A binder for this site on the peptidoglycan-recognition protein 1-like of Macrosteles quadrilineatus faces a mixed surface. Aromatic and aliphatic side chains, which favor burial, lie among charged and polar groups, which need partners once water is displaced.

The target sequence is: MYRTLSTQPEKASVVSRAEWGAVEHTGNKPIRHPIIYVFLTINSHAPRCANKEECSRILRDMQDRDMKDGCTDIKYNFLIGDDGTIYEGRGWNFRPHHLDQFPSMDGQMLDFACIGNFRKELRPDAMYDAQWKLLNLGIELKYLAKHAHYW

The starting binder, a 124-residue nanobody, is: QVKLEESGGGLVQAGGSLRLSCAASERTVSRYAMAWFRQAPGAEREFVAVIYSSGRRTYYADSVKGRFTISRDNAKVTVYLQMNNLKREDTAVYFCAVSKKRFPTGYKEQYDYWGQGTQVTVSS

The predicted pose of the binder on its target:
């Protein structure tokens, strides 16, 4: 079978900044595509959340905390809840917080986080599925390089 | 270095089944993701399936979902591909691949070690 694309049924269902109630960033810098460095944060220093309402509240709290600590926005490009829902942080087009401090990475870094602390426990299956979907979608859409390095 | 040896390929009639195996030479591969890719004549090598190191997470190309099952035995450092309800379009050389990345995608550029391949031919 060659790749006959059907009508775009599999676009990642990403909860937008407007949907979860983000405030405007104060100076995010643009990312340079394709992204070639990918960081996964498994300890976001936030409670776990099971659904969109709960996760949206936690994201608003995370954004407020990060901005009070001097960041221009929530730190991460995307965030993933327990049920596998993907939330737009800084998105595909702005540098994560770490890049704001390390410009030598040429602005080609993505940082996404699992909401919660998973240093001592396995992430739910749905988070792994969301990670797979997001990474493959990023390559398909040309945001993420096929040879991307995972840290 | 890591060597990968595929086996189990052959000729099979459409609707039939086949099981591929791939053994890795190094114990360390039990900590890495293992995958199957395939390449039909005149085509680019394409993703078939991946299994992450724990054995709990598997992902498949859409064209094989429901028909193929990837599994692994970490004690034997071996990955398997059970192929059921085979179709002519499944005819290809099947390659075993290993990625040092913990969570590789279905893109071949994410994989570091490759076997020499085993031919699967599905006749009508």
């Amino acid at each position: 079978m060659y790749r006959t694309l059907s009508t775009q049924p599999e676009k990642a269902s990403v909860v937008s900044r407007a949907e979860w109630g983000a405030v405007e960033h104060t100076g995010n810098k643009p990312i340079r595509h394709p992204i070639i460095y990918v960081f996964l944060t498994i300890n976001s220093h936030a409670p776990r959340c099971a659904n969109k309402e709960e996760c949206s509240r936690i994201l608003r709290d995370m954004q407020d905390r990060d901005m009070k600590d001097g960041c221009t926005d929530i730190k991460y490009n995307f965030l993933i809840g327990d049920d596998g829902t993907i939330y737009e942080g800084r998105g595909w087009n702005f540098r994560p917080h770490h890049l704001d401090q390390f410009p030598s990475m040429d602005g080609q870094m993505l940082d996404f986080a699992c909401i919660g602390n998973f240093r001592k426990e396995l992430r739910p299956d749905a988070m792994y599925d969301a990670q797979w979907k997001l990474l493959n979608l990023g390559i398909e859409l040309k945001y993420l390089a096929k040879h991307a390095h995972y840290w | 270095q890591v060597k990968l040896e595929e086996s189990g390929g052959g000729l099979v009639q459409a609707g039939g089944s086949l099981r591929l195996s791939c053994a890795a030479s190094e114990r360390t591969v039990s900590r890495y993701a293992m995958a199957w890719f395939r390449q039909a004549p005149g085509a680019e090598r394409e993703f078939v399936a991946v299994i992450y190191s724990s054995g709990r997470r598997t992902y498949y190309a859409d064209s094989v979902k429901g028909r193929f099952t990837i599994s692994r035995d970490n004690a034997k450092v071996t990955v398997y591909l059970q192929m059921n309800n085979l179709k002519r379009e499944d005819t290809a050389v099947y390659f075993c691949a290993v990625s040092k990345k913990r969570f590789p995608t279905g893109y071949k550029e994410q994989y570091d070690y490759w076997g020499q391949g085993t031919q699967v031919t599905v006749s009508s």

Residues are numbered sequentially along each chain, not by an antibody scheme. No binding has been measured; all structures and effects come from a prediction model.

Initially, the binder's CDR2 loop meets target Asp125, Tyr128, Asp129 and Trp132, with framework Phe47 also against Trp132. CDR3 reaches from target Tyr128 across Leu135, Asn136 and Ile139 to the loop bearing Lys146 and Tyr150. Each candidate is compared with the parent sequence, the best design up to that point.

The V50T/R56K mutant should bind the target about as well as the parent sequence does. In CDR2, Thr50 resembles valine in shape and still packs against target Trp132. Lys56 keeps a positive charge but loses arginine's salt bridge to target Asp125, suggesting that this bridge is dispensable. Neither mutation is retained.

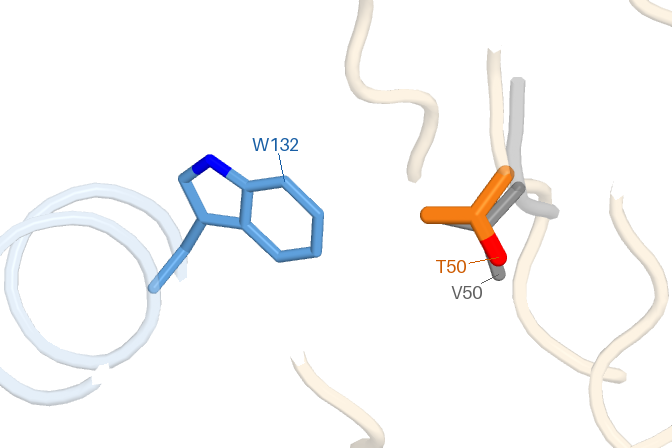
V50T beside target Trp132, with the old side chain gray, the new one orange and target residues blue. Throughout, dashed lines are the polar contacts of just the one model drawn; a bond that most other predictions lack is treated as absent in the text.

Given R56T/Y59R, the model would expect greatly diminished binding. Besides the Arg56 salt bridge, this candidate gives up CDR2 Tyr59, which packs against target Asp129 and Trp132 and hydrogen-bonds to Asp129 and the backbone of Tyr128 and Asp129. No reliable complex emerges, so the new contacts are unknown.

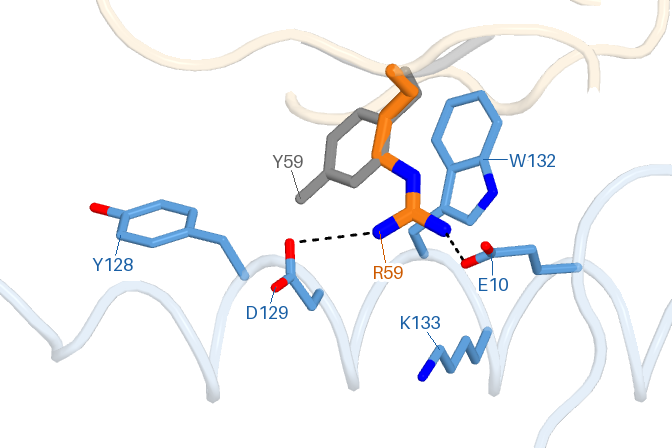
Y59R with target Tyr128, Asp129, Trp132 and Lys133.

Binding is next evaluated for R57H, which is predicted to help greatly. CDR2 Arg57 forms salt bridges with target Asp125 and Asp129; histidine replaces them with a hydrogen bond to Asp125 and still packs against Asp125 and Tyr128. A compact ring may fit with less loss of flexibility, although the contacts alone do not explain so large a gain. His57 enters the parent sequence.

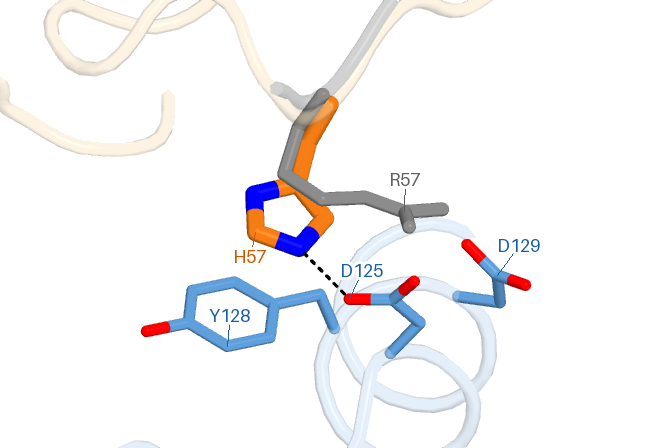
R57H with target Asp125, Tyr128 and Asp129.

The Y59F/Y107R mutant should bind far less avidly than this new parent. Phe59 lacks tyrosine's hydrogen-bonding hydroxyl, while Arg107 replaces a CDR3 ring that lies against target Ile139 and Lys146. The model cannot place the binder with confidence, and either mutation could be responsible.

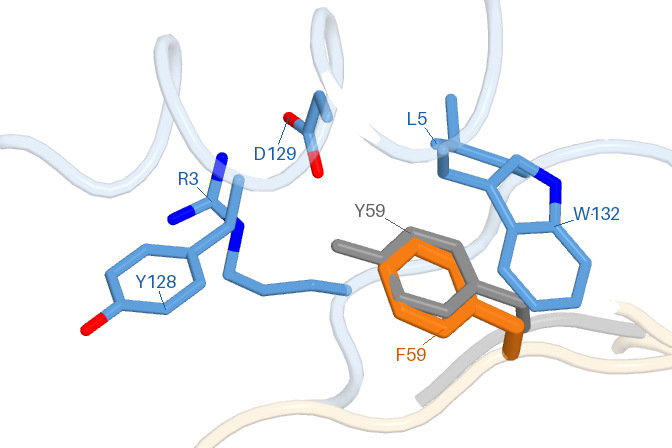
Y59F with target Tyr128, Asp129 and Trp132.

With Y107D alone, the model would expect much weaker binding. Asp107 still touches target Lys146 but loses Ile139, and binder Gln110 loses a hydrogen bond to the backbone of target Ala148. A short carboxylate is probably a poor substitute for a ring covering nonpolar surface, even beside a lysine.

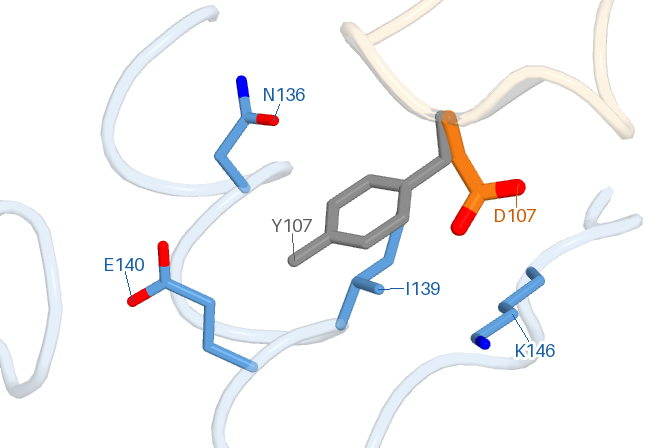
Y107D with target Asn136, Ile139, Glu140 and Lys146.

Evaluation of H57W/G106K predicts a large loss of binding. Trp57 keeps target Tyr128 but loses Asp125. In CDR3, Lys106 packs against target Trp132 and Asn136 without glycine's backbone hydrogen bond to Asn136. The binder shifts and sheds contacts with target His147, Ala148 and Tyr150, suggesting that one or both replacements are too bulky.

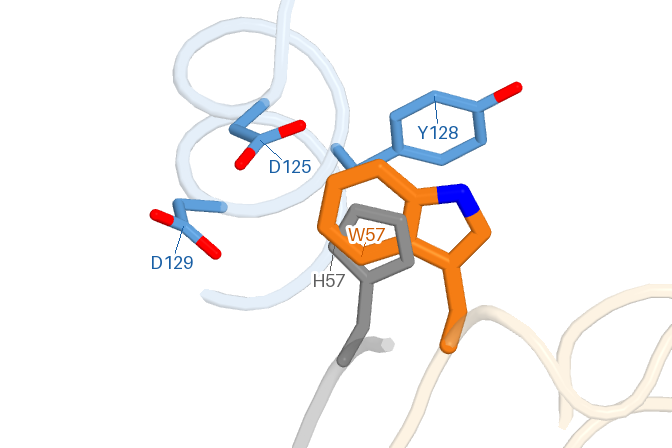
H57W with target Asp125, Tyr128 and Asp129.

The P104N/E109Q mutant should bind much less tightly than its parent, and its placement is uncertain. CDR3 Pro104 only grazes target Trp132 and Tyr150, but may stiffen the loop. Glu109 lies against target Lys146 and His147, where its negative charge may be useful. The two effects cannot be separated.

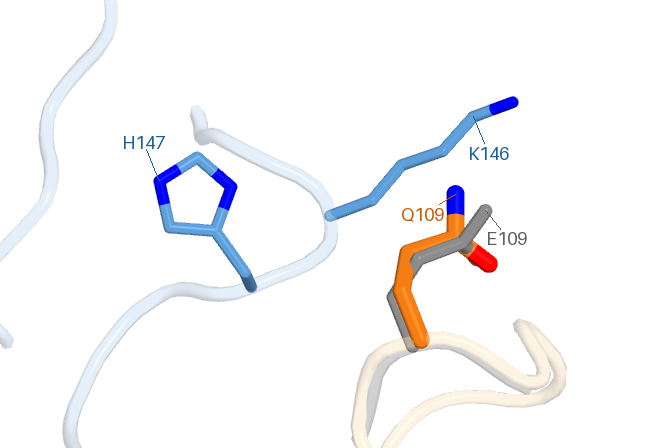
E109Q, overlaid on the parent's pose, with target Lys146 and His147.

Given R56Y, the model would expect diminished binding. Tyr56 makes no lasting contact, so the salt bridge to target Asp125 disappears; binder Glu109 and Gln110 also lose target His147 and Ala148, respectively. Because Lys56 was tolerated without the bridge, positive charge near this acidic patch may matter more than the specific pairing.

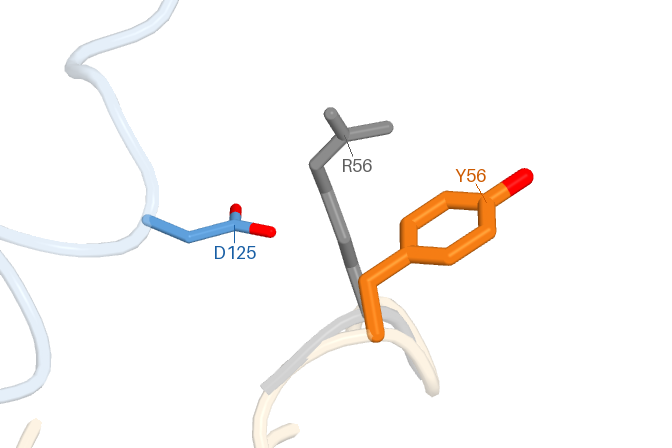
R56Y with target Asp125.

Binding is evaluated for R56T/H57S, which is predicted to hurt severely. Both parent residues engage target Asp125, and His57 also packs against Tyr128. Two short hydroxyl side chains probably cannot cover the same ground, though the model offers no dependable structure to check.

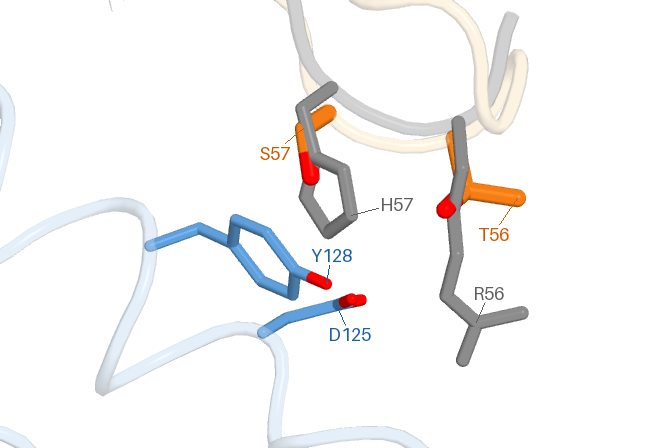
R56T/H57S with target Asp125 and Tyr128.

The K100L/G106A mutant should bind more avidly than the parent sequence. Ala106 preserves the backbone hydrogen bond to target Asn136 and adds packing against Trp132, although binder Gln110 loses its bond to target Ala148. Neither lysine nor leucine at CDR3 position 100 makes steady contact. The added methyl group is a plausible explanation, but an indirect contribution from Leu100 cannot be excluded. Both mutations are carried forward.

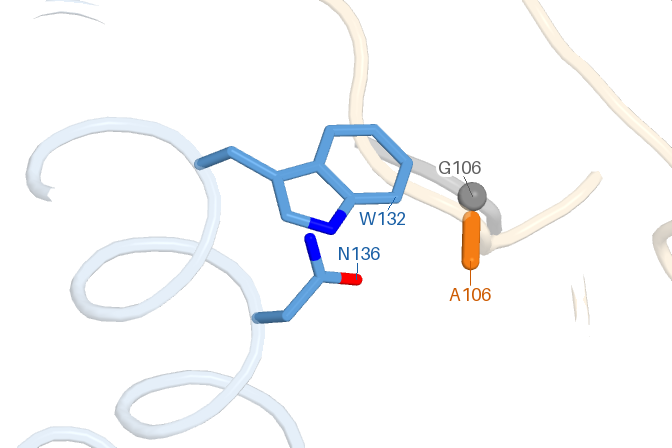
G106A with target Trp132 and Asn136.

Given H57T/Y107N, the model would expect sharply reduced binding. The candidate removes one ring from target Asp125 and Tyr128 and another from Ile139 and Lys146. No convincing complex forms, perhaps because small polar replacements leave both patches poorly covered.

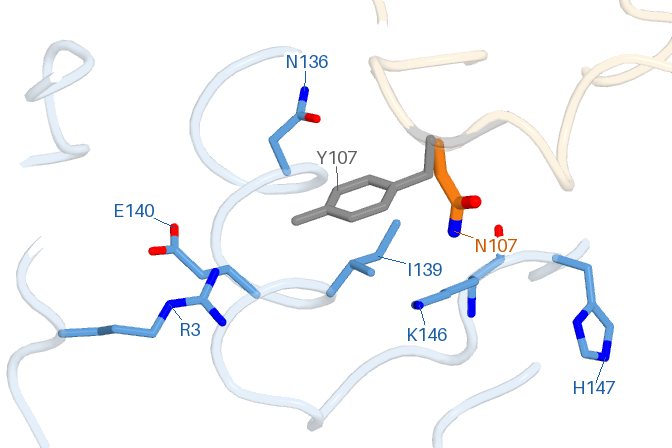
Y107N, overlaid on the parent's pose, with target Asn136, Ile139, Glu140 and Lys146.

Evaluation of Y59A/Q110V points to far weaker predicted binding, with no settled orientation. Ala59 has neither the ring nor the hydroxyl that tyrosine presents to target Asp129 and Trp132. In CDR3, the valine side chain cannot reproduce the hydrogen bonds from Gln110 to target Tyr150 and the Lys146 backbone.

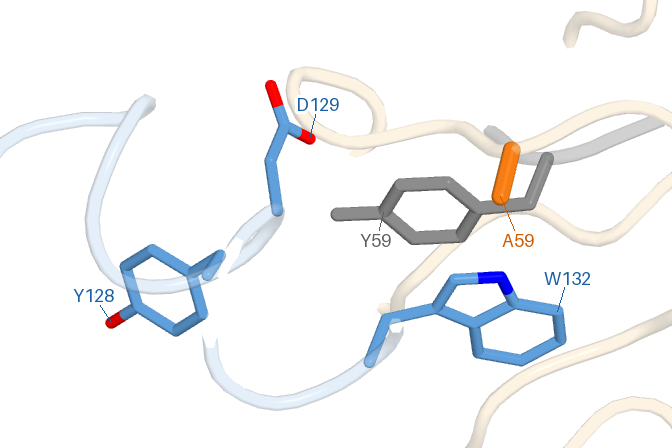
Y59A with target Tyr128, Asp129 and Trp132.

The Y59M/Q110R mutant should bind far less avidly than the parent. Methionine offers nonpolar bulk without tyrosine's hydroxyl, and arginine brings positive charge toward target Lys146. These are only possible causes, since the modelled arrangement is unreliable.

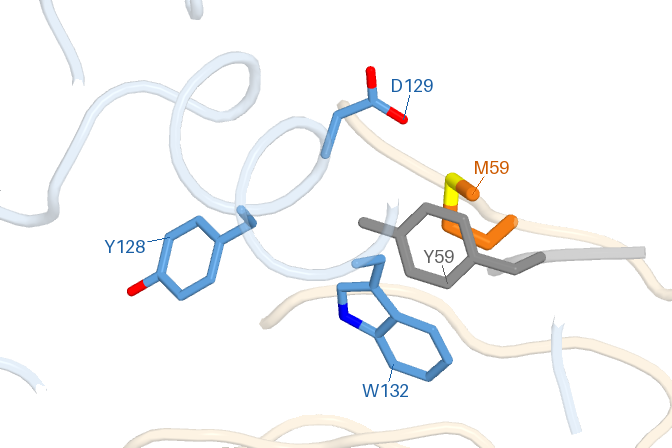
Y59M with target Tyr128, Asp129 and Trp132.

Given T105S/Q110S, the model would expect improved binding. In CDR3, Ser105 keeps target Leu135 but releases Asn136 and Ile139. Ser110 gives up glutamine's hydrogen bonds and only brushes target Lys146 and Ala148, while binder Lys101 moves from target Tyr150 to His149. These contacts do not explain the gain; smaller side chains may let the loop settle more comfortably. Both serines join the parent sequence. Gln110 thus appears dispensable, casting more suspicion on the loss of Tyr59 in the preceding two candidates.

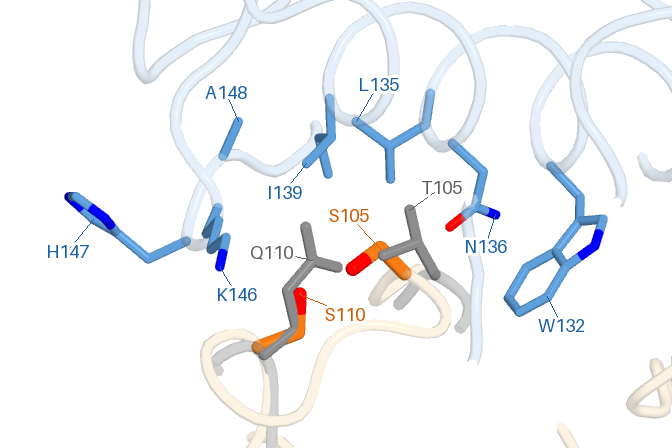
T105S/Q110S with target Leu135, Asn136, Ile139, Lys146 and Ala148.

Binding is evaluated for V50G/Y59F, which is predicted to hurt greatly and yields no trustworthy complex. Gly50 removes a side chain from target Trp132, and Phe59 removes the hydroxyl near Asp129. Every Tyr59 replacement has fared badly, though always alongside another mutation.

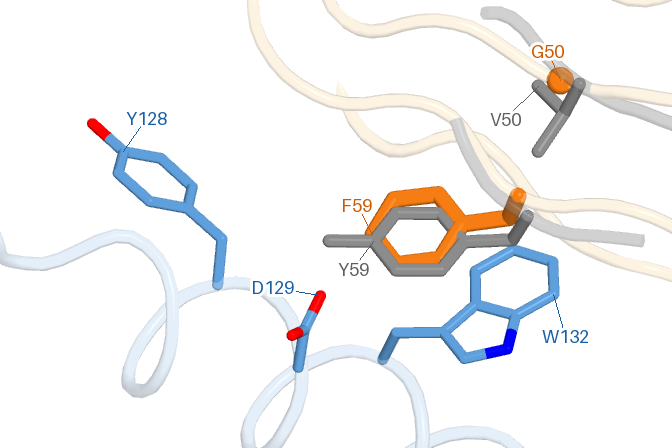
V50G/Y59F with target Tyr128, Asp129 and Trp132.

The K101N/Y107K mutant should bind much more weakly than the parent, with its position unresolved. Asn101 shortens the CDR3 side chain resting on target His149. Lys107 puts a positive charge near target Lys146 and removes the ring from Ile139, consistent with a preference for tyrosine there.

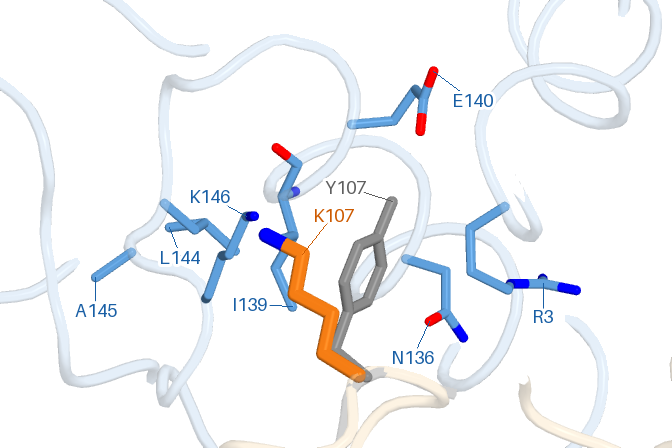
Y107K, overlaid on the parent's pose, with target Ile139, Glu140 and Lys146.

The best design overall combines R57H/K100L/T105S/G106A/Q110S. It is predicted to bind far better than the starting nanobody, through a confidently modelled interface.

Its sequence is: QVKLEESGGGLVQAGGSLRLSCAASERTVSRYAMAWFRQAPGAEREFVAVIYSSGRHTYYADSVKGRFTISRDNAKVTVYLQMNNLKREDTAVYFCAVSLKRFPSAYKESYDYWGQGTQVTVSS

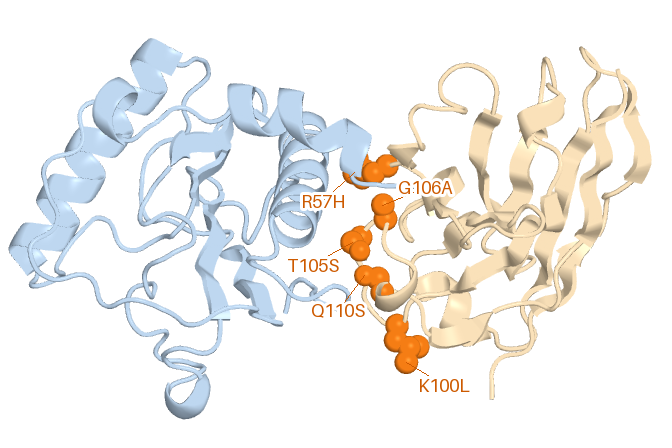
The final complex, with the target pale blue, the binder pale orange and side chains that differ from the start as orange spheres.

The predictions favor a binder that surrounds target Trp132 with nonpolar surface, here from Phe47, Val50, Tyr59 and Ala106. Beside target Asp125, Tyr128 and Asp129, they favor histidine at binder position 57, tyrosine with its hydroxyl at 59, and probably a positive charge at 56. In CDR3, they favor Tyr107 against target Ile139 and Lys146, and a small residue at 106 that preserves the backbone bond to target Asn136. Serines at 105 and 110 are favored as a pair, and Pro104 and Glu109 are best kept, although neither was tested alone. The changes to avoid are charged or small polar residues at 107, loss of Tyr59 and, on evidence from paired mutations, bulk at 57 and 106 or small hydroxyl side chains at 57.